# A nanobody against a cold-shock domain protein

A protein surface made of beta strands and loops poses a mixed chemical problem. Greasy side chains sit beside polar groups, and a binder has to cover the former while replacing the hydrogen bonds that the latter made with water. The target here was the CSD domain-containing protein from Ligilactobacillus equi, possibly just one domain of it, and the binder was a nanobody (VHH). All structures and binding effects were computed, not measured, and may be mistaken.

Target sequence: MLTGTVSRFNSDKGFGFIELDGNKANPIFVYRSAIMTATRTLAKGQKVSFQVVRGLKNVQAVMVKPIED

Starting nanobody: QVQLVESGGGPVEAGGSLRLSCAASGRTSSIELMAWFRQAPGKEREFLSVLIYLIDITSIADSVKGRFTMSRDPAKITVYLQMNGLKPEDTAVYYCAAQTPSSDIPYRSRRAYDDWGQGTQVTVSS

Predicted complex (target, then binder):
């Protein structure tokens, strides 16, 4: 299980990016549909846990859940 | 199963450098993560770094950021830990670990890893 911090989330377009803990150079793409909250939204700075998969065009975060530190 | 063999440890003067290697063998095609941990005398194993093979990205613990760097061999399942600016508090047994099945345990926890090397001793003198 990976952990990171949301660097941005575009609620209008339904996607965002997560920075892996200990590596900010390679933000990981996340679709709204992969967010495991009732609202399926994330805020910049939110700590999260996640897994990664290789999608058709990019690596994507899946099973994304808010966590406390 | 995966077998891990660390090498490259030994005595070193403070301020010096060492490069550790960990060679994997066995069922290496299903390795998802390879990580470095260390254990100082009387302490619990401490997470240092991880390589996430699917995305070819490393993560490094804040305690060693700027001094330690993890890398891999492009041709074989071998990872390295480059340790610069070594200090006496870096004295520990350094372990390589591998995760083959996905887990809901965070990768910074030793419990996330199925296979462990024997460890290699690093001793930093002043």
């Amino acid at each position: 299980m990976l952990t990171g911090t949301v660097s941005r989330f575009n609620s209008d377009k339904g996607f965002g990016f997560i920075e892996l803990d200990g590596n900010k150079a390679n933000p990981i793409f996340v679709y709204r549909s992969a967010i495991m909250t009732a609202t399926r939204t994330l805020a910049k700075g939110q700590k999260v846990s996640f897994q990664v998969v290789r999608g058709l065009k990019n690596v994507q975060a899946v099973m994304v859940k808010p966590i406390e530190d | 199963q995966v077998q891990l063999v660390e090498s490259g440890g030994g005595p070193v003067e403070a301020g010096g450098s060492l490069r550790l290697s960990c060679a994997a063998s066995g069922r290496t095609s299903s390795i998802e993560l390879m990580a470095w941990f260390r254990q100082a005398p009387g302490k619990e194993r401490e997470f240092l770094s991880v390589l996430i093979y699917l995305i070819d990205i490393t993560s490094i613990a804040d305690s060693v950021k700027g001094r330690f760097t993890m890398s891999r061999d492009p041709a074989k399942i071998t990872v390295y830990l480059q340790m610069n600016g070594l200090k006496p508090e870096d004295t520990a047994v350094y372990y390589c670990a591998a995760q083959t099945p996905s887990s809901d345990i965070p990768y910074r926890s030793r419990r996330a890893y199925d296979d462990w090397g024997q460890g290699t001793q690093v001793t930093v003198s002043s």

Residues are numbered sequentially along each chain, not by an antibody scheme. Every swap was in the nanobody, and each candidate was built on and compared with the current lead, the best design up to that point.

Candidate 1. Pro101Arg changed CDR3 of the starting design, which could not be placed reliably on the target, so the proline had no known contacts. The swap was predicted to be beneficial, and this design became the current lead. Arg101 made no consistent contact with the target. Removing proline's rigid ring may have let the loop take a more suitable shape, but the contacts did not explain the gain.

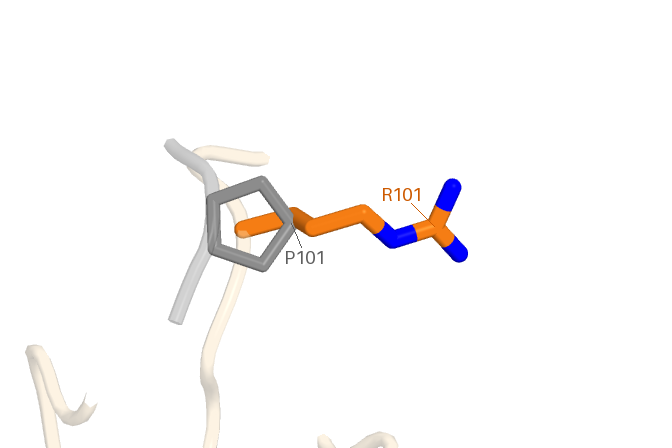
Pro101Arg, with no target residue near enough to draw; close-ups show the old side chain in gray, the new in orange and target residues in blue. The close-ups each come from a single predicted structure, whose polar contacts are dashed; only those that persist from model to model count as bonds in the text.

Candidate 2. Leu54Phe enlarged a CDR2 residue that rested against the target's Val52 and Val53 and hydrogen-bonded through its backbone to the target's Arg54. The result was inferior by the score and was dropped. No dependable binding arrangement remained in the model. A broad, rigid ring may have suited the two valines less well than leucine's smaller branched chain.

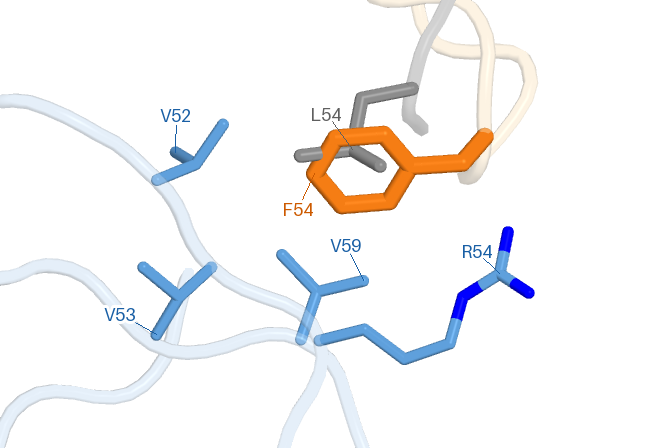
Leu54Phe beside the target's Val52, Val53, Arg54 and Val59.

Candidate 3. Asp104Lys reversed the charge of a CDR3 residue that only grazed the target's Met1. This was a predicted loss, so aspartate stayed. The nanobody's placement became uncertain, which so faint a contact could hardly explain. The aspartate may have helped to shape the loop.

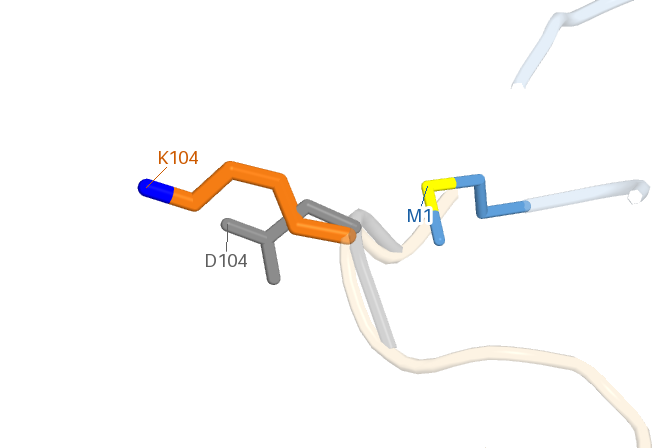
Asp104Lys near the target's Met1.

Candidate 4. Ile105Val shortened a CDR3 residue whose main chain was hydrogen-bonded to that of the target's Met1. The swap was predicted to be neutral and was not kept. Valine made the same bond, as might be expected of a contact that did not involve the side chain.

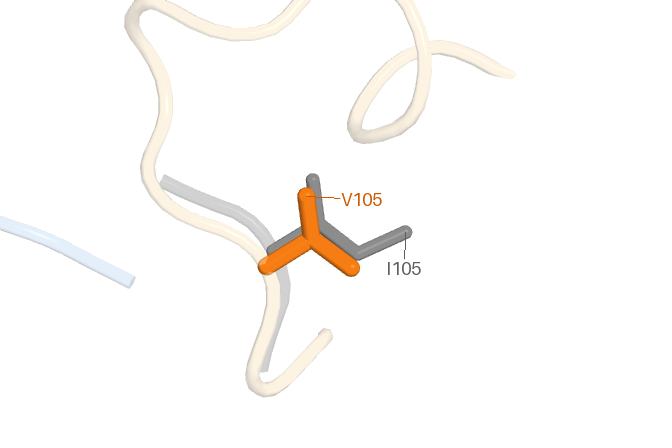
Ile105Val, with no target residue close enough to be drawn.

Candidate 5. Ser103Asp and Asp104Leu were made together in CDR3. The serine's backbone bonded to the main chain of the target's Met1 and to its Gln51, while the aspartate brushed Met1. The pair was predicted to be deleterious and was discarded. The complex could no longer be modelled with confidence. Neither swap could be blamed alone, though the loss of Asp104 was shared with candidate 3.

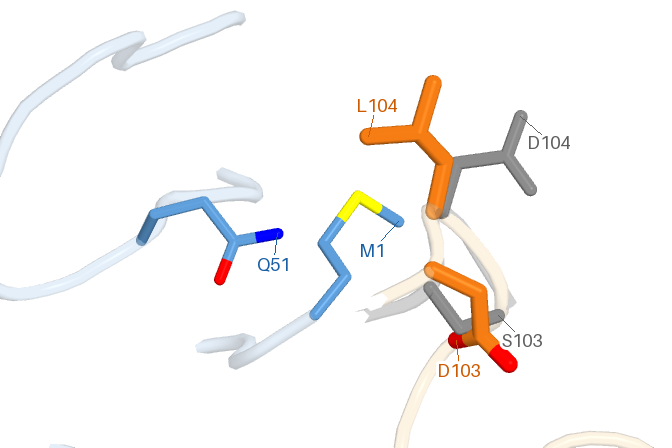
Ser103Asp and Asp104Leu with the target's Met1 and Gln51.

Candidate 6. Ser103Asn put a larger, uncharged side chain on the residue that bonded to the target's Met1 and Gln51. The prediction was essentially unchanged, and serine remained. Asparagine kept the main-chain bond to Met1 but lost the one to Gln51, suggesting that the latter was dispensable at this stage.

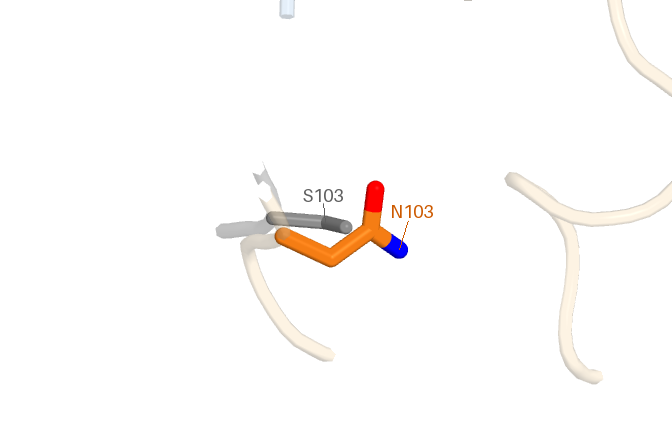
Ser103Asn, with no target residue within drawing range.

Candidate 7. Arg108Tyr replaced a CDR3 residue that lay lightly against Asp21 and Gly22 in a target loop. It came out level by the score and was not adopted. The tyrosine skimmed the target's Thr3 instead, so one marginal contact had apparently been traded for another.

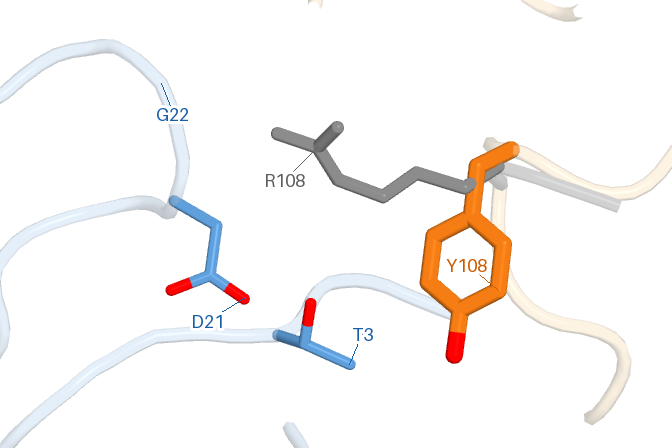
Arg108Tyr among the target's Thr3, Asp21 and Gly22.

Candidate 8. Ser102Arg lengthened a CDR3 residue that had no lasting contact with the target. It brought a large predicted gain and became the current lead, with Arg101 retained. Arg102 hydrogen-bonded to the backbone of the target's Val52. Arginine is long and ends in several hydrogen-bond donors, so it probably reached a strand carbonyl that was too far away for serine.

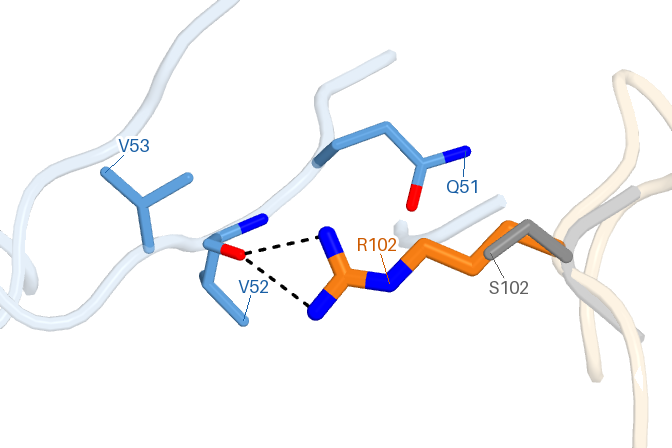
Ser102Arg beside the target's Gln51, Val52 and Val53.

Candidate 9. Leu54Phe was tried on this new lead, where leucine still lay on the target's Val52 and Val53 and bonded to its Arg54. The design was far inferior by the score and was set aside. The ring touched all three residues and Val59, but the backbone bond was gone. The nanobody's Leu33, Ile52 and Ile57 gained contacts, while its Ile60 lost a main-chain bond to the target's Gly22 and its Tyr107 let go of Leu20 and Asp21. The ring seemed to have shifted the nanobody, at a cost that the new contacts did not repay.

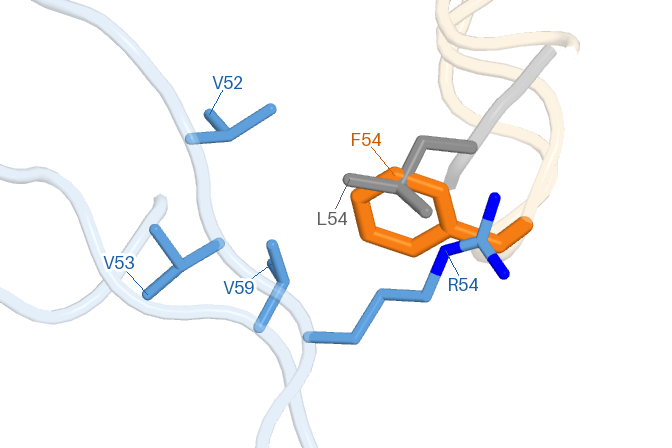
Leu54Phe with the target's Val52, Val53, Arg54 and Val59.

Candidate 10. Leu54Phe was paired with Thr58Val, also in CDR2. The leucine had its usual valine and arginine partners, and the threonine's backbone bonded to the target's Asn23. A large predicted loss followed, and neither swap was kept. Both backbone bonds survived, and the ring lay against the target's Val52, Val53 and Arg54, so the contacts offered no clear cause. Phenylalanine alone had already been costly, leaving the effect of Val58 unknown.

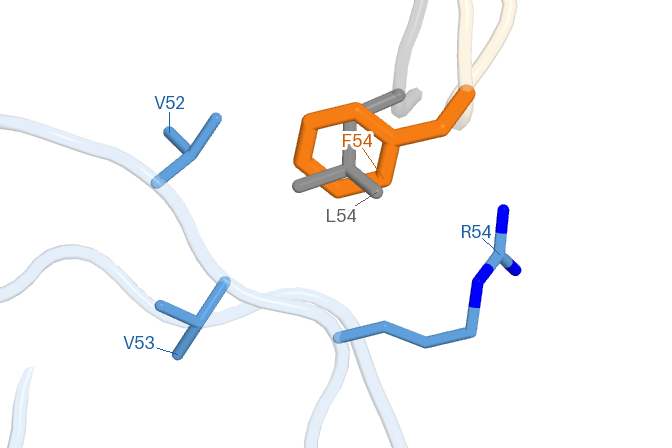
The Leu54Phe swap of this pair, with the target's Val52, Val53 and Arg54.

Candidate 11. Gln99Gly removed a CDR3 side chain that had only glancing contact with the target's Met1. This was predicted to be strongly deleterious, so glutamine stayed. Glycine made no regular contact, and the nanobody's Leu54 came away from the target's Val53. Glycine frees the backbone, and a looser CDR3 base may have unsettled other parts of the interface.

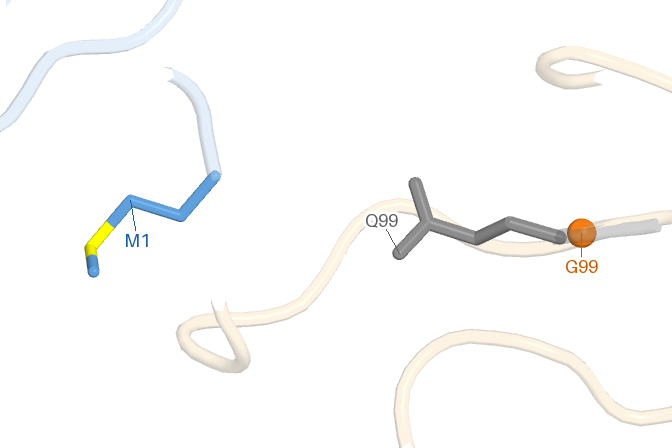
Gln99Gly near the target's Met1.

Candidate 12. Leu33Met altered a CDR1 residue that did not consistently reach the target. The swap was predicted to be neutral, and the lead stood. Methionine just reached the target's Leu2, and the nanobody's Arg108 gained a hydrogen bond to the backbone of Asp21. These additions were evidently too minor to register, or were offset elsewhere.

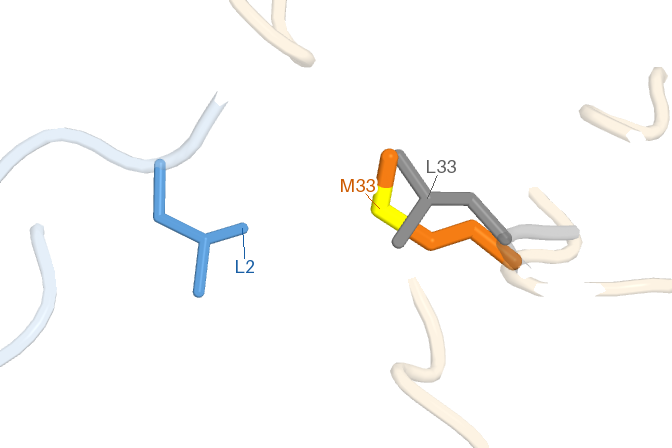
Leu33Met near the target's Leu2.

Candidate 13. Ile105Leu and Tyr107Trp came together in CDR3. Both old residues made main-chain bonds to the target's Met1, and the tyrosine also covered Leu2 and Leu20 and bonded to the backbone of Asp21. The pair was superior by the score and became the current lead. Both Met1 bonds persisted, and tryptophan covered the same leucines while hydrogen-bonding to Thr3 in place of Asp21. The nanobody's Arg102 settled against the target's Gln51, and its Pro106 left Met1. An indole offers a wide nonpolar face and an NH donor, which plausibly suited this patch, but this candidate could not separate the two swaps.

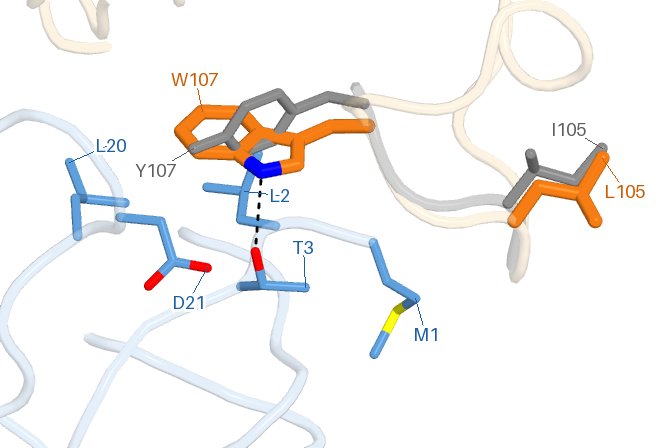
Tyr107Trp and Ile105Leu with the target's Met1, Leu2, Thr3, Leu20 and Asp21.

Candidate 14. Ser59Gly in CDR2 was combined with Arg108His. In the current lead, both old residues hydrogen-bonded to the backbone of the target's Asp21, with the serine also resting on Gly22 and the arginine on Asp21 itself. The outcome was a large predicted loss, and the pair was dropped. Glycine only skimmed Asp21, Gly22 and Asn23, and histidine grazed Thr3, although the nanobody's Trp107 gained contact with Asp21. Losing both bonds to this loop was the likely cause, with each swap's share unresolved.

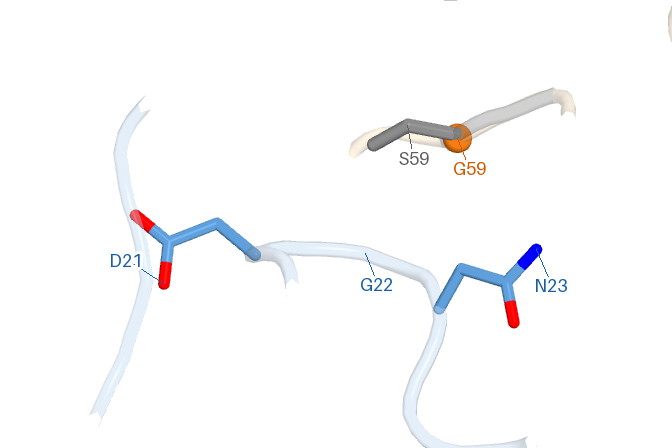
The Ser59Gly swap of this pair, beside the target's Asp21, Gly22 and Asn23.

Candidate 15. Trp107Tyr, with Leu105 left in place, removed the indole that covered the target's Leu2 and Leu20 and bonded to Thr3. The reversion was far inferior by the score, so tryptophan stayed. Tyrosine kept Met1 and Leu2 and bonded to Asp21 again, but lost Leu20 and Thr3. The nanobody's Pro106 returned to Met1, and its Arg102 left Gln51. This pointed to tryptophan as the source of the gain in candidate 13, probably through its fuller fit to the patch.

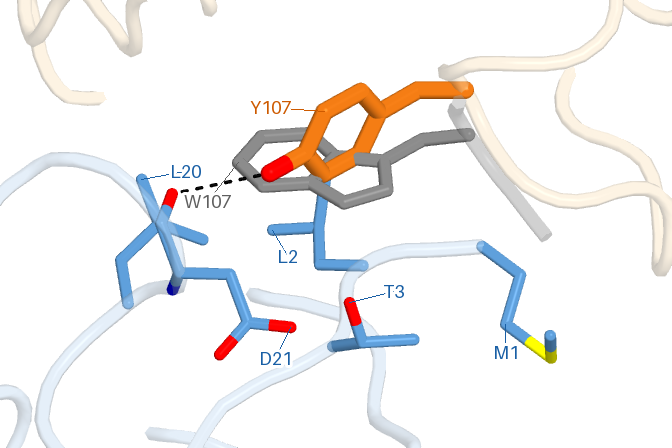
Trp107Tyr with the target's Met1, Leu2, Thr3, Leu20 and Asp21.

Candidate 16. Leu54Phe was made on the tryptophan-bearing lead, with leucine's contacts to the target's Val52, Val53 and Arg54 as before. It was predicted to be strongly deleterious and was not carried forward. The ring touched all three and the backbone bond held. The nanobody's Leu33 gained the target's Leu2, but its Ile52 lost Leu20 and its Arg102 lost Gln51. The extra bulk again appeared to disturb the fit elsewhere.

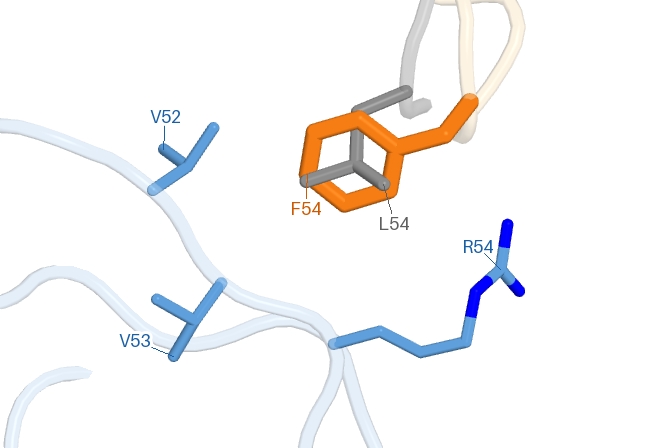
Leu54Phe against the target's Val52, Val53 and Arg54.

Candidate 17. Ile57Thr placed a smaller, polar side chain in CDR2, where isoleucine leaned on the target's Asn26. The predicted effect was neutral, and isoleucine was retained. Threonine made only faint contact with the target's Leu20 and Asn23, suggesting that the Asn26 contact contributed little.

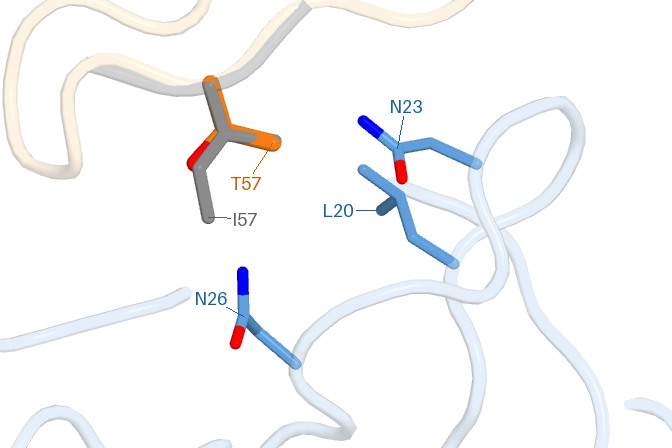
Ile57Thr among the target's Leu20, Asn23 and Asn26.

The best design overall was candidate 13, which carried Pro101Arg, Ser102Arg, Ile105Leu and Tyr107Trp. It was far superior to the start by the score, though its modelled interface earned only moderate confidence.

Final nanobody: QVQLVESGGGPVEAGGSLRLSCAASGRTSSIELMAWFRQAPGKEREFLSVLIYLIDITSIADSVKGRFTMSRDPAKITVYLQMNGLKPEDTAVYYCAAQTRRSDLPWRSRRAYDDWGQGTQVTVSS

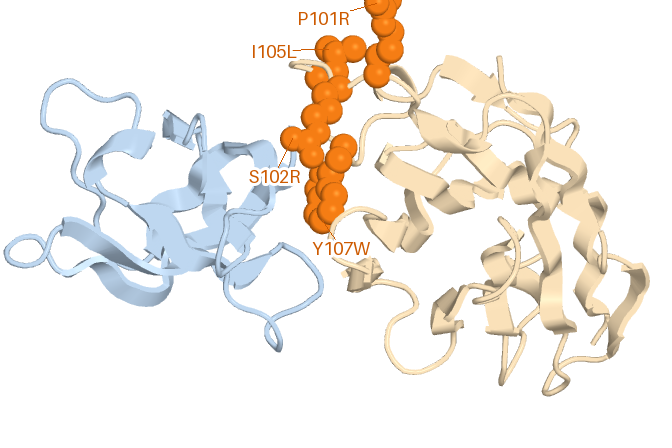
The whole final complex, with the target pale blue, the nanobody pale orange and the side chains that differ from the start as orange spheres.

For this target, the predictions favored an interface shared between CDR3 and CDR2. In CDR3, they favored tryptophan at 107 to cover the target's Leu2 and Leu20 and bond to Thr3, and a long donor, arginine, at 102 to reach the Val52 backbone. Positions 103, 105 and 107 held Met1 through their main chains, and the first two tolerated conservative swaps. Arginine was preferred to proline at 101 despite making no direct contact.

In CDR2, the predictions favored leucine at 54 against the target's Val52 and Val53, alongside the untested Ile52 and Ile55, which covered other nonpolar residues. The target's loop from Asp21 to Asn23 was held by hydrogen bonds from the nanobody's Thr58, Ser59, framework Ile60 and Arg108. The changes to avoid, as predicted, were phenylalanine at 54, glycine at 99, tyrosine in place of Trp107, replacing Asp104, and removing the donors at 59 and 108 together.